# Side-chain recognition between a minibinder and LprG

The target was the lipoarabinomannan carrier protein LprG from *Mycobacteroides abscessus*.

Target sequence: CSKTDKADPNLPEAATLLSESAATTKTQTSTHIVLKVTGDKPTLKLSDLTGDLTTKPAVAAKGTAKTGGLELPFVVVDGELFAQLGSAYSSMGPVKDVYDVGLILDPNKGLANLLANITGAKSEKTETIDGVDSVLVTGTMSKDALNTFTGGTTLTADIPAKAWIQKDGNHALTKISVDTSPGNTIEMSLSDWGKPVTVDKPAQ

Starting minibinder: GEFERKMKKLKKYLKKDPLAKKNFLKMGEYIVKDFARKLRENEKRKERGDDPEEVRADLIFIINDFIEDIRDMYILFFLLAESQ

A model of the two together, with the target as the first chain:
């Protein structure tokens, strides 16, 4: 912390925000997600995703993914991923072969676990995220927590992280961002926590 | 071989689904344009005197990523054609 960079005395304490946000996140069974991945990667790796996720009555999701210059509608239902590469949906096989989307809201491996594993945390300022007044919390993300969340990334060191947590109310997470290496960022915005989501299996 | 059979099935499917054909061609063009951009950026690093070993290593990554992208595009569209 620089000698001119002092925490706003009216900002909630970062450790409290992270703990309460983790607890709130564990109670949630649905959310709207906007994912952005920035940096050097093969062109077909996912860069942007917007969608709704529910874990009740079972894990399901729907939305749009941007890859390879296309915007592809997708559905996850009954453990199967469907994508619309043409006029109809086609099965892409088990969703776990791509990513286990149930991990995102898993109380032990998902976003709640990430929030519980940000250390050295500091409340920086308030910002509005998707219309929600949020506190920016900065800190260091555990490599083990993030590797668990991503399911296949091998980070060898803890990394800088940012979390935006609703200032008032139940302290819902509104955005999280990690810098996996210089110029490489994974960013996820979250909204509509708890809003019912219905996903139908597509006709093929 | 098997690739040729899958290509024949894919070509037949793309004639039936104009949106799938458009998306296949668009994805292919996007991959090639992105590859060309990355090659041009790597050449600029060489011209400005960046470390030659790093420039060469990055070029290898750019080429390997391109090969992976082409393979993955065909895998996606072979799955599309098989869902017939």
């Amino acid at each position: 912390c620089s000698k001119t960079d002092k925490a706003d005395p009216n900002l909630p304490e970062a450790a409290t925000l992270l703990s309460e946000s983790a607890a709130t996140t564990k109670t949630q069974t649905s959310t709207h997600i906007v994912l952005k991945v920035t940096g050097d990667k093969p062109t077909l790796k996912l860069s942007d995703l917007t969608g709704d996720l529910t874990t009740k009555p079972a894990v399901a999701a729907k939305g749009t993914a941007k890859t390879g210059g296309l915007e592809l509608p997708f559905v996850v239902v009954d453990g199967e991923l469907f994508a619309q590469l043409g006029s109809a949906y086609s099965s892409m096989g088990p969703v776990k072969d791509v990513y286990d989307v149930g991990l995102i809201l898993d109380p032990n491996k998902g976003l709640a676990n990430l929030l519980a594993n940000i250390t050295g945390a500091k409340s920086e300022k308030t910002e509005t995220i998707d219309g929600v007044d949020s506190v920016l919390v900065t800190g260091t993300m555990s490599k083990d927590a993030l590797n668990t969340f991503t399911g296949g990334t091998t980070l060898t060191a803890d990394i800088p992280a940012k979390a935006w947590i609703q200032k008032d109310g139940n302290h819902a997470l509104t955005k999280i961002s990690v810098d996996t290496s210089p110029g490489n960022t994974i960013e996820m915005s979250l909204s509509d926590w708890g809003k019912p989501v219905t996903v139908d299996k597509p006709a093929q | 071989g098997e690739f040729e059979r899958k290509m024949k099935k894919l070509k037949k499917y793309l004639k039936k689904d104009p949106l799938a054909k458009k998306n296949f061609l668009k994805m292919g063009e996007y991959i090639v344009k992105d590859f060309a951009r990355k090659l041009r950026e790597n050449e600029k690093r060489k011209e400005r005197g960046d470390d030659p070993e790093e420039v060469r290593a990055d070029l290898i990554f750019i080429i390997n990523d391109f090969i992976e992208d082409i393979r993955d595009m065909y895998i996606l569209f072979f799955l599309l054609a098989e869902s017939q």

Every structure and outcome described here was computed, and none comes from an experiment.

## The Met92 strand and the loops at Thr43 and Gly68

The first variant, Leu79Tyr in the binder's third helix, left predicted binding unchanged. Leucine had rested against target Met92, and tyrosine kept that contact while reaching Gly93. Some contacts with the target's Lys41–Thr43 loop disappeared, and the larger ring was not retained.

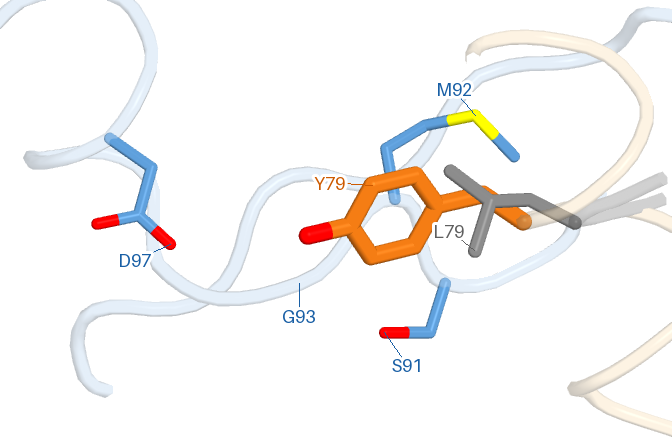
Leu79Tyr beside target Met92 and Gly93, with the old side chain gray, the new one orange and target residues blue. Only one of the repeated predictions is pictured each time, with dashes for its possible hydrogen bonds; a bond that most other predictions lack is treated as absent in the text.

Asp69Phe, in the same helix, ranked higher and became the best design so far. Aspartate had lain against target Pro42, Thr43 and Leu44, hydrogen bonding to the Thr43 side chain and the loop backbone. Phenylalanine exchanged all this for contact with target Gly68, while binder Arg37 gained a salt bridge to target Asp40. Glycine leaves its backbone accessible to a flat ring, which may explain the gain.

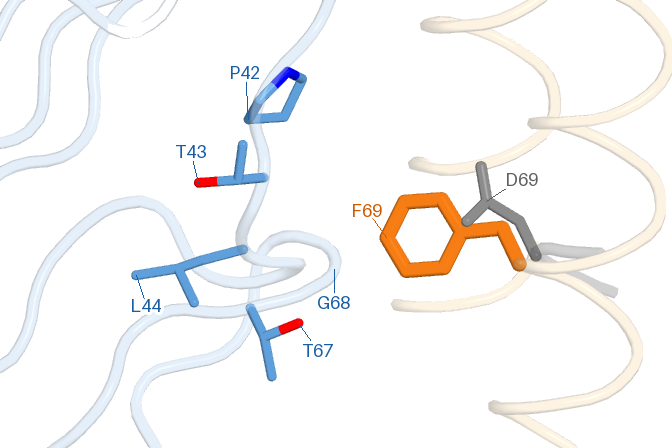
Asp69Phe with target Pro42, Thr43, Leu44, Thr67 and Gly68.

Combining Tyr30His, in the second helix, with Leu79Lys made no appreciable difference to the ranking, and the pair was set aside. Histidine covered target Gly68 and Gly69 as tyrosine had. Lysine preserved the contact with target Met92 and added a hydrogen bond to its backbone.

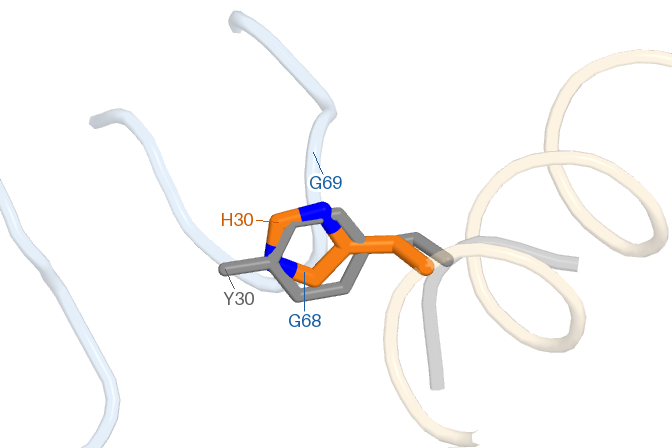
Tyr30His beside target Gly68 and Gly69.

Leu79Lys alone was computed to be slightly favorable and was carried forward. The backbone hydrogen bond appeared again, as did a contact between binder Leu76 and target Leu85. Lysine probably suited this strand because its hydrocarbon stem could lie on Met92, as leucine had, while its amine reached the backbone. By inference, His30 had offset this small benefit in the previous variant.

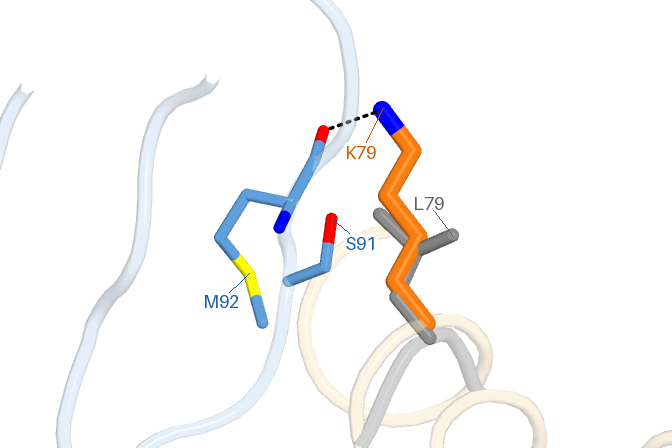
Leu79Lys beside target Ser91 and Met92.

## The Ser90 strand and the binder's third helix

With Ser83Asp, predicted binding was unchanged, so serine stayed. Serine had hydrogen bonded to target Ser90, whereas aspartate touched Ser90 and Ser91 and bonded to the Ser91 backbone and Gln204. The loss of a salt bridge between binder Glu68 and target Lys45 may have balanced these additions.

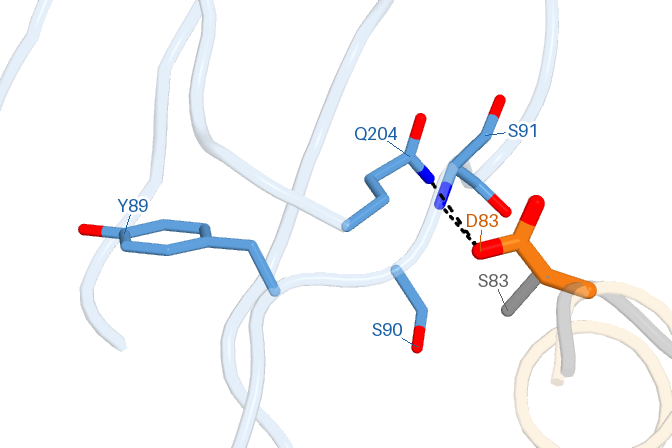
Ser83Asp among target Ser90, Ser91 and Gln204.

The variant combining Phe69Asn, Leu80Ala and Ser83Gln ranked slightly higher, and all three mutations were kept. Asn69 gave up target Gly68 for Thr43 and Leu44, hydrogen bonding to the threonine. Ala80 only grazed target Leu85, against which leucine had packed. Gln83 traded serine's hydrogen bond with target Ser90 for one with the Ser91 backbone. The binder also shifted on the target, and no single mutation could be credited.

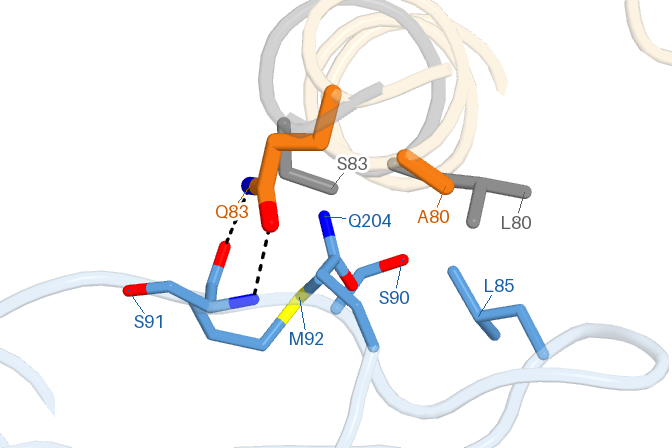
Ser83Gln and Leu80Ala with target Leu85, Ser90, Ser91 and Gln204.

Phe61Tyr ranked level with the best design so far and was not adopted. Neither ring made lasting contact with the target, so the added hydroxyl apparently had no partner there.

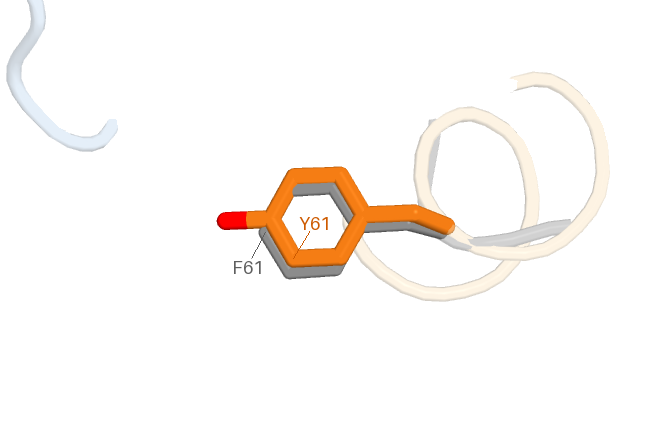
Phe61Tyr, with no target residue near enough to be drawn.

## The binder's second helix

Together, Ala20His, Met27Tyr and Asp34Lys greatly reduced predicted binding and were discarded. His20 pressed on target Leu85, which alanine had only brushed. Tyr27 kept methionine's contacts with target Gly68 and Leu70 but exchanged Leu44 for Thr67. Lys34 lost aspartate's hydrogen bond to target Thr43 and found no stable partner. Binder Asp17 also stopped packing against target Gly86 and Ser87. The added bulk may have disturbed the seating of the helix, although the three effects could not be separated.

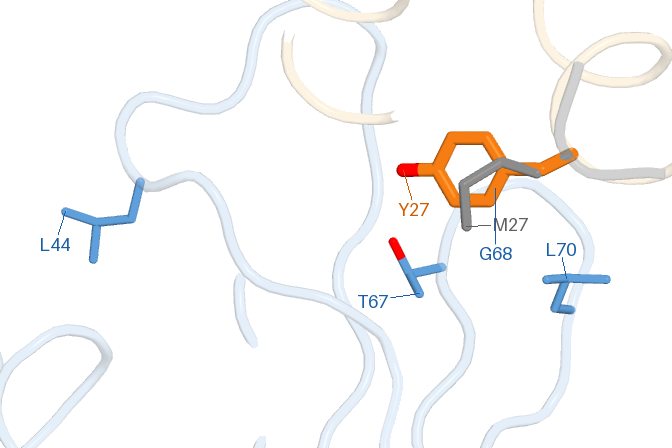
Met27Tyr with target Leu44, Thr67, Gly68 and Leu70.

Asn23Leu with Asp65Gln was computed to be neutral, and neither was kept. Leu23 still touched target Leu70 but replaced a hydrogen bond to the Leu85 backbone with nonpolar contact. Binder residue 65 remained peripheral, skimming target Asp40 and Pro42 instead of Thr43. The binder shifted, and its Met27 lost target Leu44 and Gly68, so gains and losses may have cancelled.

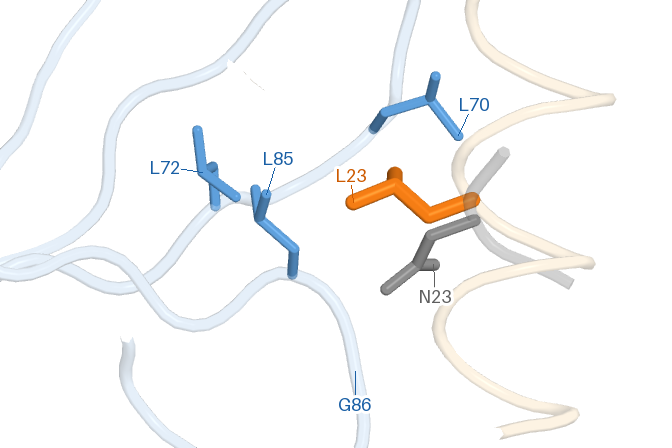
Asn23Leu among target Leu70, Leu72, Leu85 and Gly86.

## The Asp40–Leu44 loop and the Leu85 patch

Asn69Asp, which restored the starting residue, left the ranking about where it was, and asparagine remained. Aspartate kept the contacts with target Thr43 and Leu44, added hydrogen bonds to their backbone and reached Pro42. Those bonds may only have repaid the cost of stripping water from a charged group.

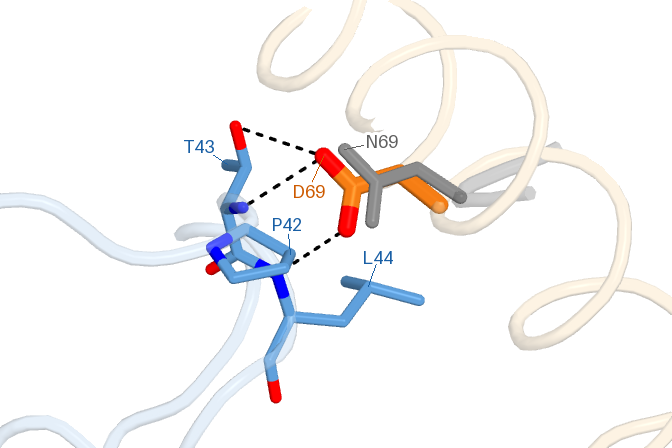
Asn69Asp against target Pro42, Thr43 and Leu44.

Predicted binding was also unchanged by Leu76Val, which was not retained. The shorter valine still reached both of leucine's partners, target Leu85 and Met92, suggesting some tolerance for size at this nonpolar patch.

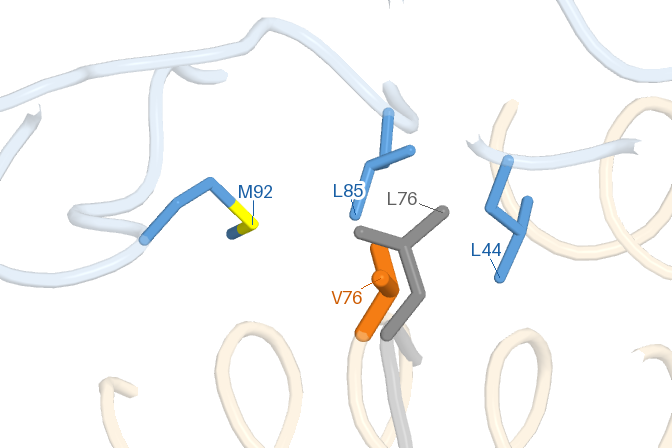
Leu76Val with target Leu44, Leu85 and Met92.

Pairing Asp34Ile with Leu76Val ranked neither higher nor lower, and the best design so far stood. Ile34 touched target Pro42 instead of hydrogen bonding to Thr43, and Val76 held target Leu85 but not Met92. Binder Arg37 gained a salt bridge and a backbone hydrogen bond with target Asp40, possibly in compensation.

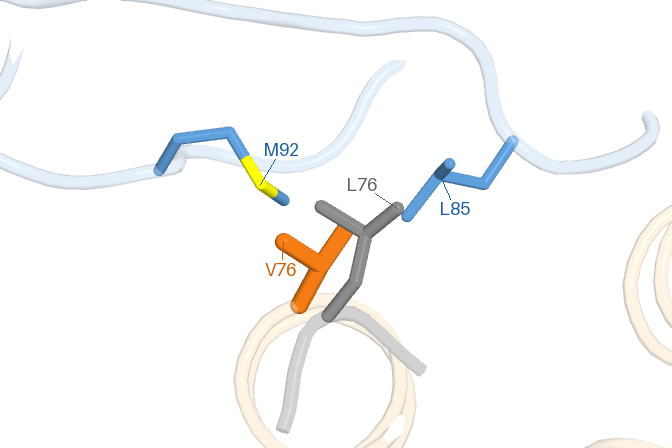
Leu76Val beside target Leu85 and Met92.

Ile31Tyr with Phe61Tyr slightly improved predicted binding, and both were carried forward. Binder residue 31 moved from target Leu44 to Gly68, while residue 61, previously without a partner, lay against target Lys41. Binder Arg37 paired with target Asp40, and several contacts with Thr43 and Leu44 lapsed. Since Phe61Tyr alone had been neutral, the gain probably required Tyr31, by itself or in concert with Tyr61. As with Phe69, a new ring at Gly68 accompanied a higher rank.

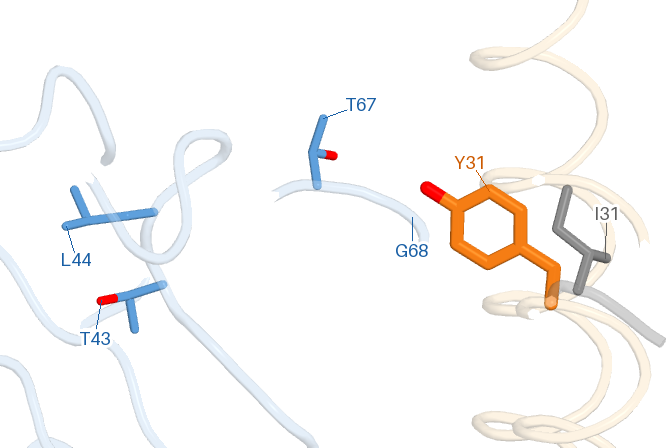
Ile31Tyr with target Thr43, Leu44, Thr67 and Gly68.

Ala80Met was computed to be neither favorable nor unfavorable, so alanine stayed. Methionine settled against target Leu85 and Ser90, which alanine had scarcely reached. However, binder Leu76 lost Leu85 and binder Asp17 lost its packing on target Gly86 and Ser87, so the larger side chain seemed merely to redistribute contact.

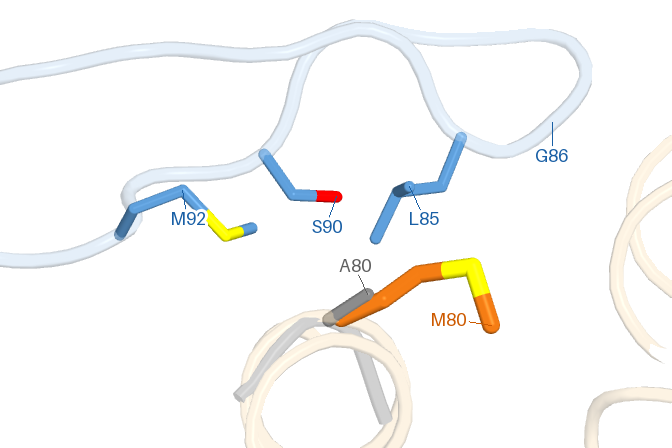
Ala80Met among target Leu85, Gly86, Ser90 and Met92.

## The interface as a whole

The best design overall carried Ile31Tyr, Phe61Tyr, Asp69Asn, Leu79Lys, Leu80Ala and Ser83Gln. It ranked far higher than the start, and its interface was predicted with confidence.

Final sequence: GEFERKMKKLKKYLKKDPLAKKNFLKMGEYYVKDFARKLRENEKRKERGDDPEEVRADLIYIINDFIENIRDMYILFFKAAEQQ

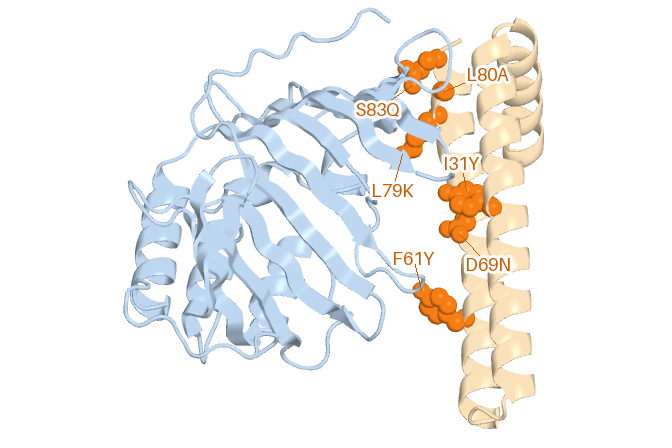
The final complex, with the target pale blue, the binder pale orange and side chains that differ from the start as orange spheres.

The predictions favored broad, largely nonpolar side chains over the target's Thr67–Leu70 segment, supplied by binder Met27, Tyr30 and Tyr31. Along the target's Ser90–Met92 strand, they favored long side chains that both packed and hydrogen bonded to backbone: Lys79 and, less certainly, Gln83. Nonpolar Leu76 and Phe77 of the binder covered target Leu85, while its polar Asp17 and Asn23 bonded to the Leu85–Ser87 loop. Target Asp40 and Lys41 met opposite charges in binder Arg37 and Asp58, with Tyr61 lying against the lysine.

The predictions did not reward extra bulk at binder position 80, a ring at 79, or more hydrogen bonds to the backbone of target Thr43 and Leu44. The change they argued most clearly for avoiding was the combination of His20, Tyr27 and Lys34 on the binder's second helix.